# Redesigning a minibinder against UspA

A proline sits just before the last β-strand of the universal stress protein UspA from Pelomonas sp. Root1217, and a 68-residue minibinder was modelled against that proline and the strand beyond it. All structures and binding changes described here were computed, and none was measured.

Target sequence: MYQRILVPTDGSTTSEKGLTEAIAIAKLSGGRIRLVHVLDALSVAIGGDGFGSYSTEFLPSLRDAGQEILTKARQRVEATGVEVDDALREMLSGRVSDQVLQEAAAWEAELIVIGTHGRRGVRRMLLGSDAEQVLRQASVPILLVRGE

Starting binder: MKTTWRRIEIEARDLDGNEITLEGYVLDEELLEFIRLIARAVGRPPLVTAEKVETDEPPEPIDIEAFR

Modelled complex:
């Protein structure tokens, strides 16, 4: 039975739908949830005047925002009585999916649940041309929950 | 009386590298067990897309007992 459920969380309404599904599953299985948020630390470089507007102040603010996303999601899960914790991962290079799969392996997740926005665009964007890599690398089932 | 189903799309790679795909409907309460059955049959964990559907006549119902 699925006892450890990993839920990628980015604060979007799409990710909230995935979290709702994961909560229902955890209640059925008697399991627990780990929330994971992946911070794309490199993409922060693009937001300035384009000439290295990096500041040591931007990284702490991005970490705070990511932690706030996790805190809000964790509080929501706690209100349902499901056991929950969270992890913030900082990505310097590569893909969000790599970070999620690494966290799943490290925590020994038994299921990954991800909310997806629709049939075409979001699935391709989340997995994109990397679906083959994800299928080859994943150690646990991945459940994509489509709203509608 | 309508029942909650899941419209599912399954993608997986078996141990020989063959691509496996399957589409259909399972009962809401059967979804997790069906994912387990497919993982066992294929030998590798699948990627499953699922959507809730309220209906009394799903077009492609899957009999998960056939996969046990």
């Amino acid at each position: 039975m699925y006892q450890r459920i990993l839920v990628p969380t980015d604060g979007s309404t799409t990710s909230e739908k995935g979290l709702t599904e994961a909560i229902a599953i955890a209640k059925l299985s008697g399991g627990r949830i780990r929330l994971v948020h992946v911070l794309d630390a490199l993409s922060v470089a693009i937001g300035g005047d384009g000439f290295g507007s990096y500041s040591t102040e931007f990284l702490p603010s991005l970490r705070d925002a990511g932690q706030e996303i996790l805190t809000k999601a964790r509080q929501r899960v706690e209100a349902t009585g499901v056991e929950v914790d969270d992890a913030l991962r900082e990505m310097l290079s590569g893909r969000v999916s790599d970070q999620v799969l690494q966290e799943a392996a490290a925590w020994e997740a038994e299921l990954i649940v991800i909310g997806t926005h629709g049939r075409r665009g979001v699935r391709r964007m989340l997995l994109g041309s990397d679906a083959e890599q994800v299928l080859r690398q994943a150690s646990v089932p991945i459940l994509l929950v489509r709203g509608e | 009386m309508k029942t909650t189903w899941r419209r599912i799309e399954i993608e997986a790679r078996d141990l020989d590298g063959n691509e496996i795909t399957l589409e259909g409907y399972v009962l809401d309460e059967e979804l997790l067990e069906f994912i387990r059955l497919i993982a066992r049959a294929v030998g590798r964990p699948p990627l499953v897309t699922a959507e809730k559907v309220e209906t009394d006549e799903p077009p492609e119902p899957i009999d998960i007992e056939a996969f046990r």

In the starting model, binder residues P46, V48 and A50 paired through backbone hydrogen bonds with the target's I142, L144 and R146. The binder's I35, P45 and P46 surrounded the proline, target P141, while its first helix also reached target Y2, I25 and L143. Each variant changed the binder and was compared with the current lead, initially this design.

## 1. L47M

L47M improved the modelled interface. In the binder's third strand, leucine had rested against target L127, I142 and L144. Methionine kept those partners and added L135, suggesting that its longer, flexible chain suited this hydrophobic patch. Binder R44 also gained contact with target R136. This variant became the current lead.

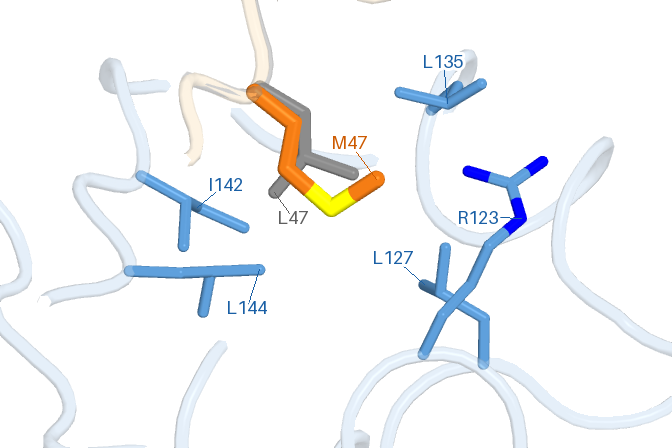
L47M beside target L127, L135, I142 and L144, with the old side chain gray, the new one orange and target residues blue. Each close-up shows one of several predicted models, with close polar atoms joined by dashes; some don't hold up in repeat predictions, and the text doesn't count them.

## 2. T49I

The calculation disfavored T49I. Further along the same strand, threonine had touched target L144, and isoleucine added G121, V122 and M125. However, binder R13 lost its packing against target E132 and L135, and binder L31 left target L143. The local gain may have come at the expense of the wider fit, and T49 stayed.

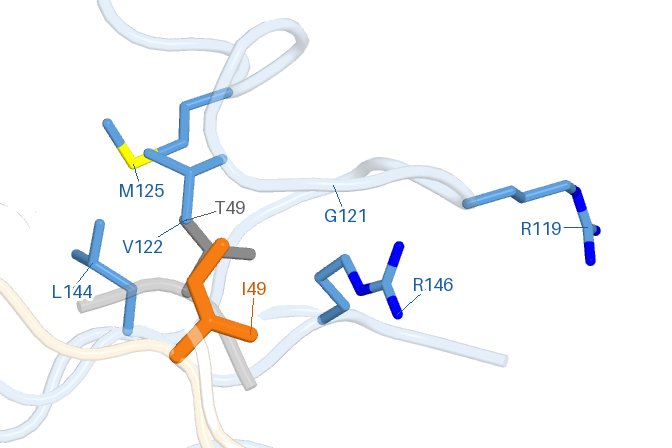
T49I with target G121, V122, M125 and L144.

## 3. D28R

D28R made no real difference to predicted binding. The aspartate, in the binder's first helix, had no lasting target contact. Arginine formed a salt bridge with target E21, while binder L32 lost a backbone hydrogen bond to target Y2. Exposed salt bridges compete with water and often yield little. The change was not kept.

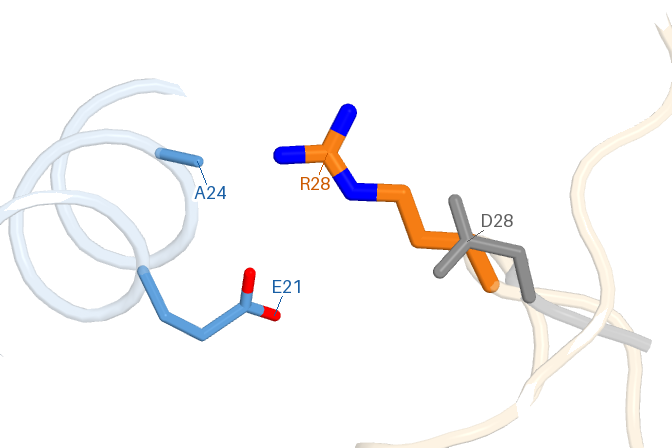
D28R near target E21 and A24.

## 4. E23I

E23I was predicted to bind far worse, and no reliable complex emerged. This second-strand glutamate had no consistent target partner, so the contacts do not explain the loss. The binder itself may have needed a polar residue there.

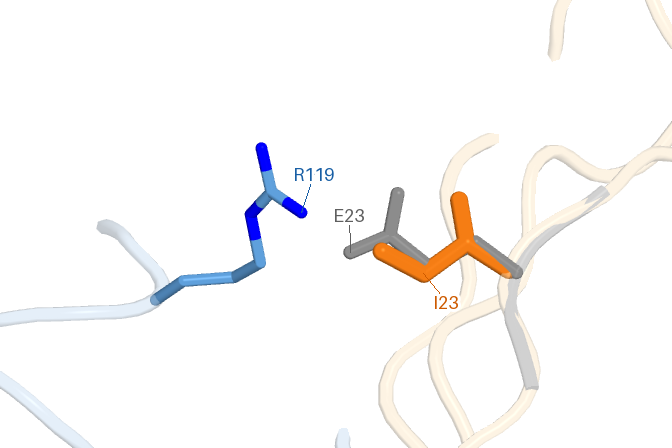
E23I near target R119, overlaid on the earlier design's pose.

## 5. R13Y + E19R + E30N

With R13Y + E19R + E30N, the modelled interface improved. In the binder's first strand, R13 had formed a salt bridge with target E132 and lain against L135. Tyrosine hydrogen-bonded to E132 and packed against E132, L135 and R136, as suits a broad ring with a polar tip.

Binder positions 19 and 30 had no stable target contacts before or after. Tyrosine is thus the most visible explanation, though it was not tested alone. Although binder L32 lost its hydrogen bond to target Y2 and binder R44 its packing on target R136, all three changes entered the current lead.

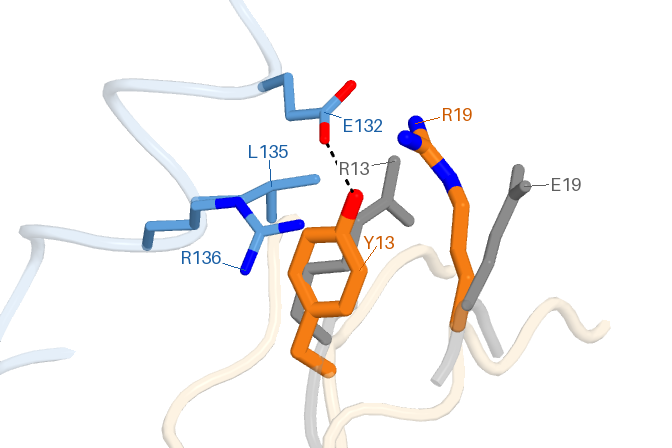
R13Y and E19R with target E132, L135 and R136.

## 6. E11L + P46E

The calculation strongly disfavored E11L + P46E, which could not be placed with confidence. Binder E11 had leaned on target L135, while P46 had covered target P141 and made a backbone bond to I142. Losing proline's rigidity where the strand pairing begins could be costly, but E11L may also have contributed.

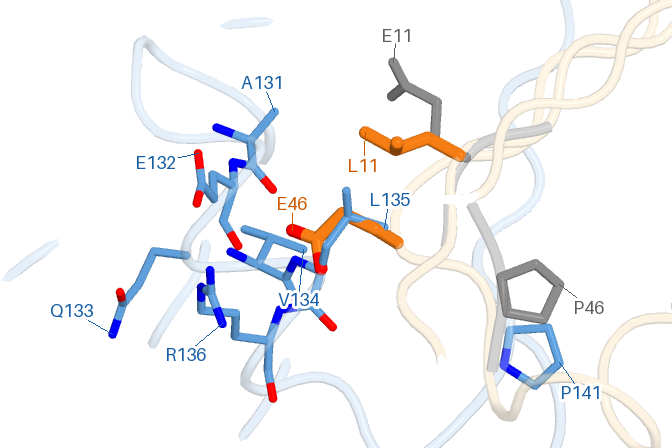
P46E and E11L near target L135, R136 and P141, superimposed on the earlier design's pose.

## 7. L32R + K52L

Predicted binding fell sharply with L32R + K52L, leaving no dependable pose. The binder's helical L32 had nestled against target Y2 and I25, whereas K52, in the third strand, only grazed target E21. A charge on that hydrophobic surface is the likelier problem, although the two changes were not separated.

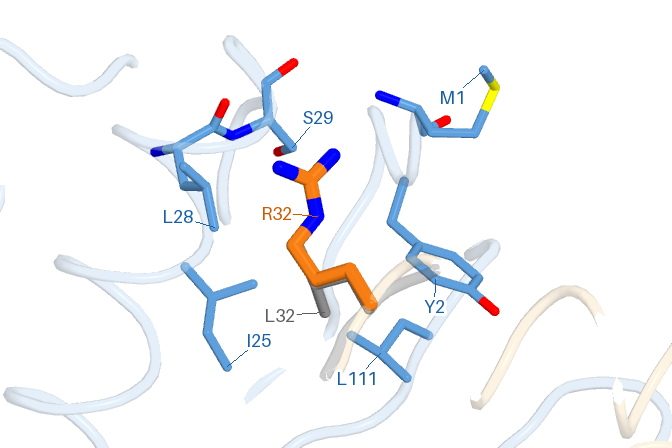
L32R near target Y2 and I25, overlaid on the earlier design's pose.

## 8. Y13N + R19K + P45G

Y13N + R19K + P45G was predicted to bind worse. Asparagine gave up the tyrosine's contacts with target E132 and L135 and only brushed R136. In the binder's loop, glycine gained a backbone hydrogen bond to target A138 but lost proline's packing on S139, V140 and P141. Binder position 19 still had no regular partner. Two rings had been replaced by smaller residues, and either loss of surface could have mattered.

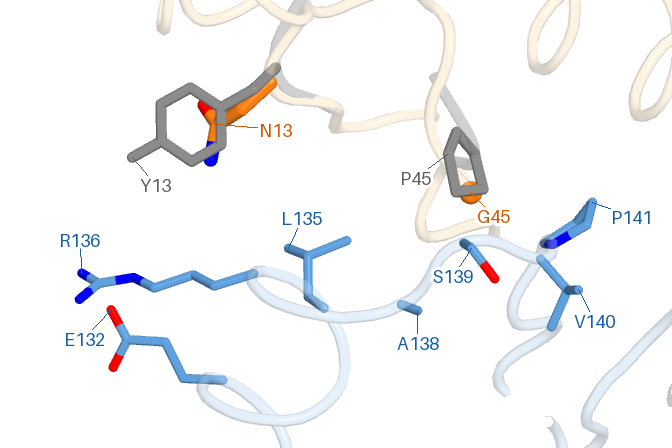
P45G and Y13N with target E132, L135, R136 and A138 through P141.

## 9. R44F + V48L + E51H

The modelled interface deteriorated severely with R44F + V48L + E51H, and the binder's position became uncertain. Binder R44 had donated hydrogen bonds to the target backbone at L135 and R136, which a phenylalanine side chain cannot do. Binder V48 had sat on target L143 within the strand pairing, and E51 against target R146. No single change can be blamed.

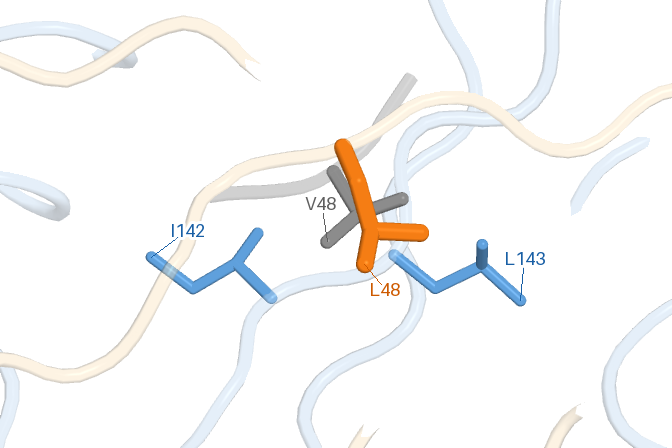
V48L beside target I142 and L143.

## 10. E9N + L32F + P46Y

E9N + L32F + P46Y was heavily disfavored by the calculation and gave no trustworthy complex. The changes removed the acid that paired binder position 9 with target R146, enlarged the side chain facing target Y2 and I25, and replaced the proline on target P141. Binder L32 and P46 had each now been replaced in two disfavored variants, always alongside other changes, so their importance is only suggested.

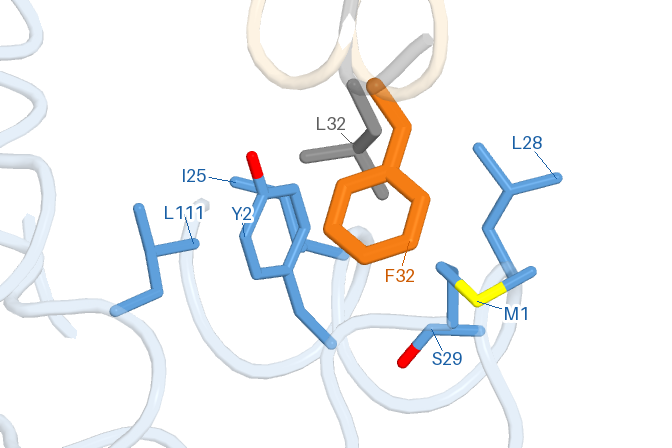
L32F near target Y2, I25 and L28, superimposed on the earlier design's pose.

## 11. P45Q + A50N

P45Q + A50N was predicted to bind much worse. Glutamine still lay against target S139, V140 and P141. Asparagine kept alanine's backbone bonds to target L144 and R146, adding contact with L143 and a further bond to the L144 backbone. These contacts do not account for the result. A looser loop, or asparagine's weak preference for strands, might.

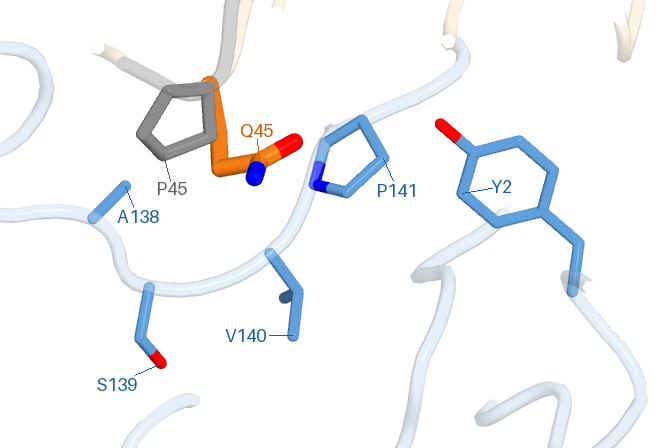
P45Q with target S139, V140 and P141.

## 12. I35M + P45Y + M47L

With I35M + P45Y + M47L, the modelled interface deteriorated greatly. Binder residue 35 moved from target P141 to L143, and binder P46 also lost its packing on P141, although Y45 kept the former proline's partners. Leucine at 47 touched target R123 but gave up L127, V134 and L135. Poorer coverage of both P141 and the hydrophobic patch is a plausible cause.

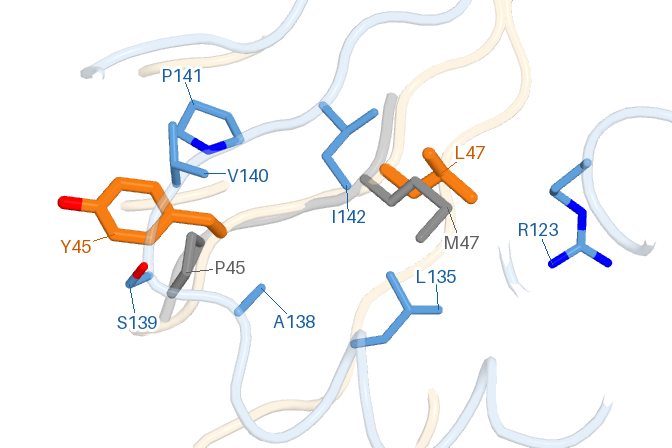
M47L and P45Y with target R123, L135, P141 and I142.

## 13. M47I

M47I left predicted binding about level. Isoleucine lost target L127 and V134 but held L135, I142 and L144. Both methionine and isoleucine reached L135 and leucine did not, which suggests that hydrophobic contact there mattered. The current lead kept methionine.

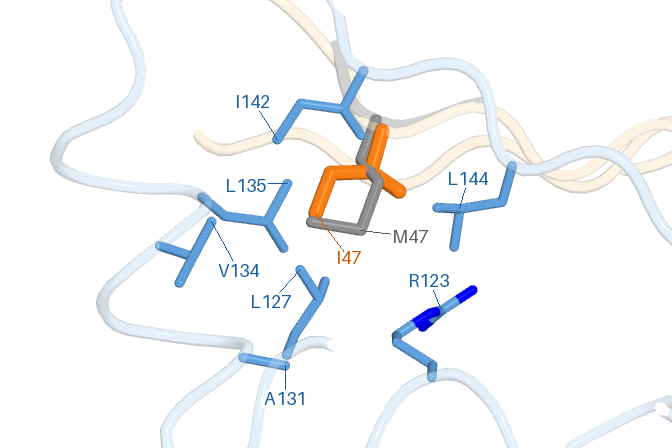
M47I among target L127, V134, L135, I142 and L144.

## 14. R6K

The calculation was indifferent to R6K. Lysine preserved the salt bridge from the binder's first strand to target E21, so either positive side chain seemed adequate. Elsewhere, binder D28 came near the like-charged target E21, and binder T49 lost contact with target R146. R6 was retained.

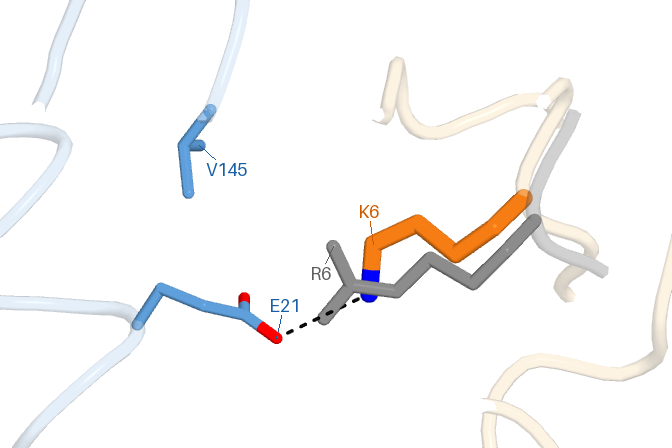
R6K near target E21 and V145.

## 15. E9D + A39H

E9D + A39H was predicted to bind better. Binder E9 had paired with target R146, whereas the shorter aspartate packed against target R120 and formed a salt bridge there. In the binder's helix, alanine had made no persistent contact, but histidine reached target P141, a good partner for a flat ring. Either or both could explain the gain, and both joined the current lead.

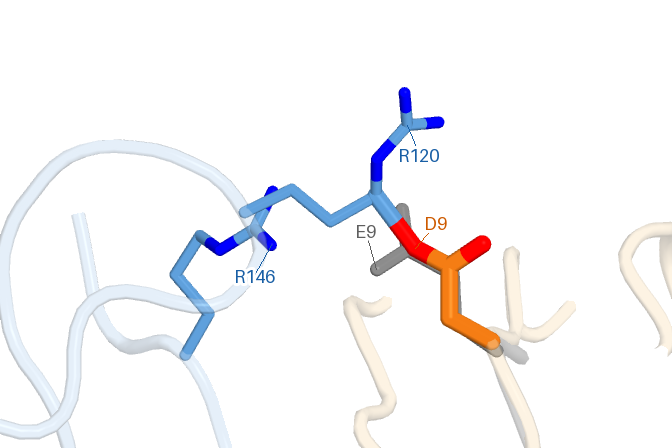
E9D with target R120 and R146.

## 16. E11Q + A12M + V48F

E11Q + A12M + V48F had little effect on predicted binding. Binder residue 11 moved from target L135 to V122 and R123, while residue 12 still only skimmed L135. Phenylalanine added packing on target L111 and I142, and binder R19 gained a salt bridge to target E132. Against that, binder A50 lost its backbone bonds to target L144 and R146, and binder L31 left L143. Gains and losses may have cancelled, and nothing was carried forward.

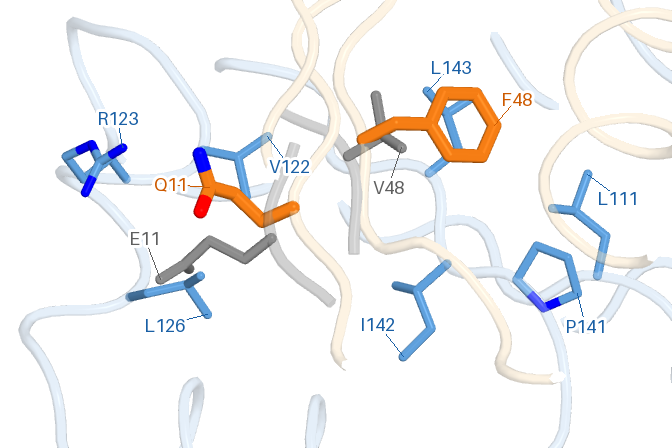
V48F and E11Q with target L111, V122, R123, I142 and L143.

## 17. Y13R + M47R + V48L

The modelled interface deteriorated with Y13R + M47R + V48L, and the binder shifted. Arginine at 13 held none of the tyrosine's contacts. Arginine at 47 reached target V122 and bonded to the L135 backbone, but abandoned L127, I142 and L144, consistent with a charge being unwelcome in that patch. L48 kept valine's contacts, making the arginines the likelier causes.

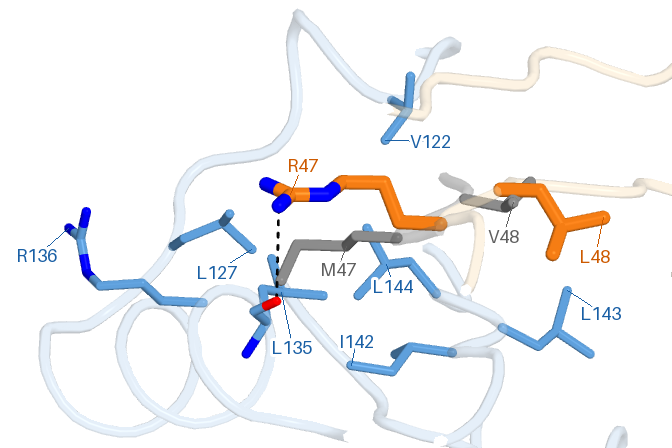
M47R and V48L with target V122, L127, L135 and I142 through L144.

## 18. E23Q

Predicted binding was essentially unchanged by E23Q. In the current lead, binder E23 formed a salt bridge with target R120, and glutamine lost it at no evident cost. Set beside the large drop with isoleucine in variant 4, this suggests that polarity mattered here more than charge. E23 stayed.

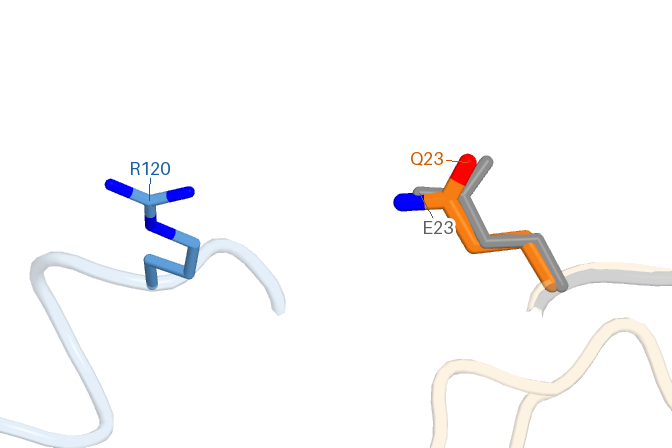
E23Q near target R120.

## 19. E11D + V48F

E11D + V48F was neither favored nor disfavored. Aspartate kept only a glancing contact with target L135. Phenylalanine again reached target L111, and binder L32 gained target L28 and S29. As in variant 16, binder A50 lost its backbone bonds and binder L31 lost target L143. The repeat suggests that the bulky ring traded strand pairing for packing. Neither change was adopted.

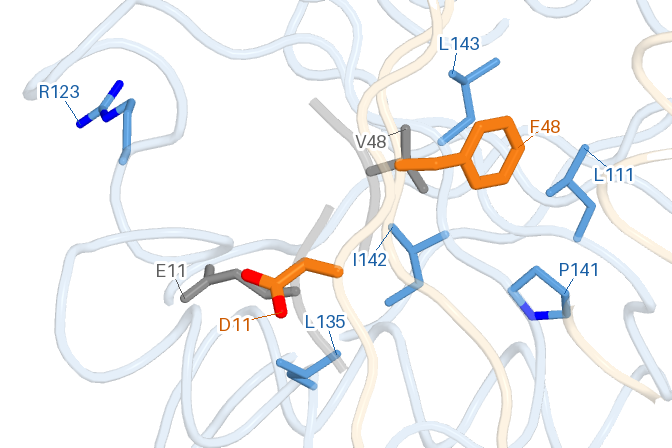
V48F and E11D with target L111, L135, I142 and L143.

## What this target wants from a binder

The best design was variant 15, carrying E9D + R13Y + E19R + E30N + A39H + L47M. It was predicted to bind far better than the start, with a confidently modelled interface.

Final binder: MKTTWRRIDIEAYDLDGNRITLEGYVLDENLLEFIRLIHRAVGRPPMVTAEKVETDEPPEPIDIEAFR

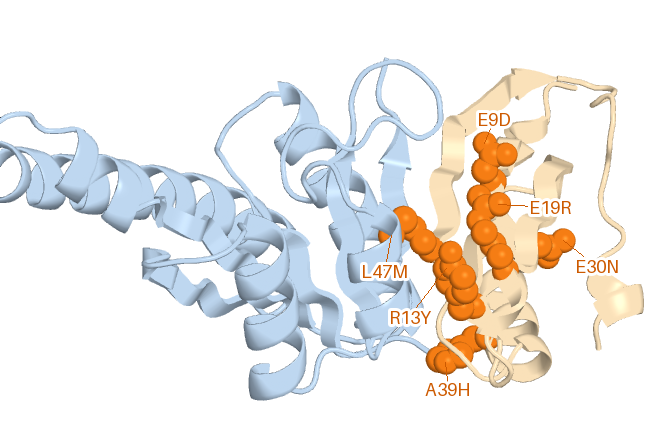
The final complex, with the target pale blue, the binder pale orange and side chains that differ from the start as orange spheres.

The predictions favored a binder strand paired with target I142 through R146. Methionine or isoleucine at binder position 47 suited the patch formed by target L135, I142 and L144. V48, T49 and A50 preserved the pairing, and larger residues at those positions brought no predicted gain.

Around target P141, the favored design kept P45, P46 and I35 and added H39, while L31 and L32 covered target L143, Y2 and I25. Every variant replacing P45, P46 or L32 was strongly or plainly disfavored, though always with accompanying changes.

At the rim, the calculations leaned toward tyrosine at binder position 13 against target E132, L135 and R136, aspartate at 9 near target R120, and arginine or lysine at 6 facing target E21. They argued against isoleucine at 23 or 49 and, less directly, against charge at 32 or 47. Added contacts did not improve predicted binding by themselves, particularly when existing ones were lost in exchange.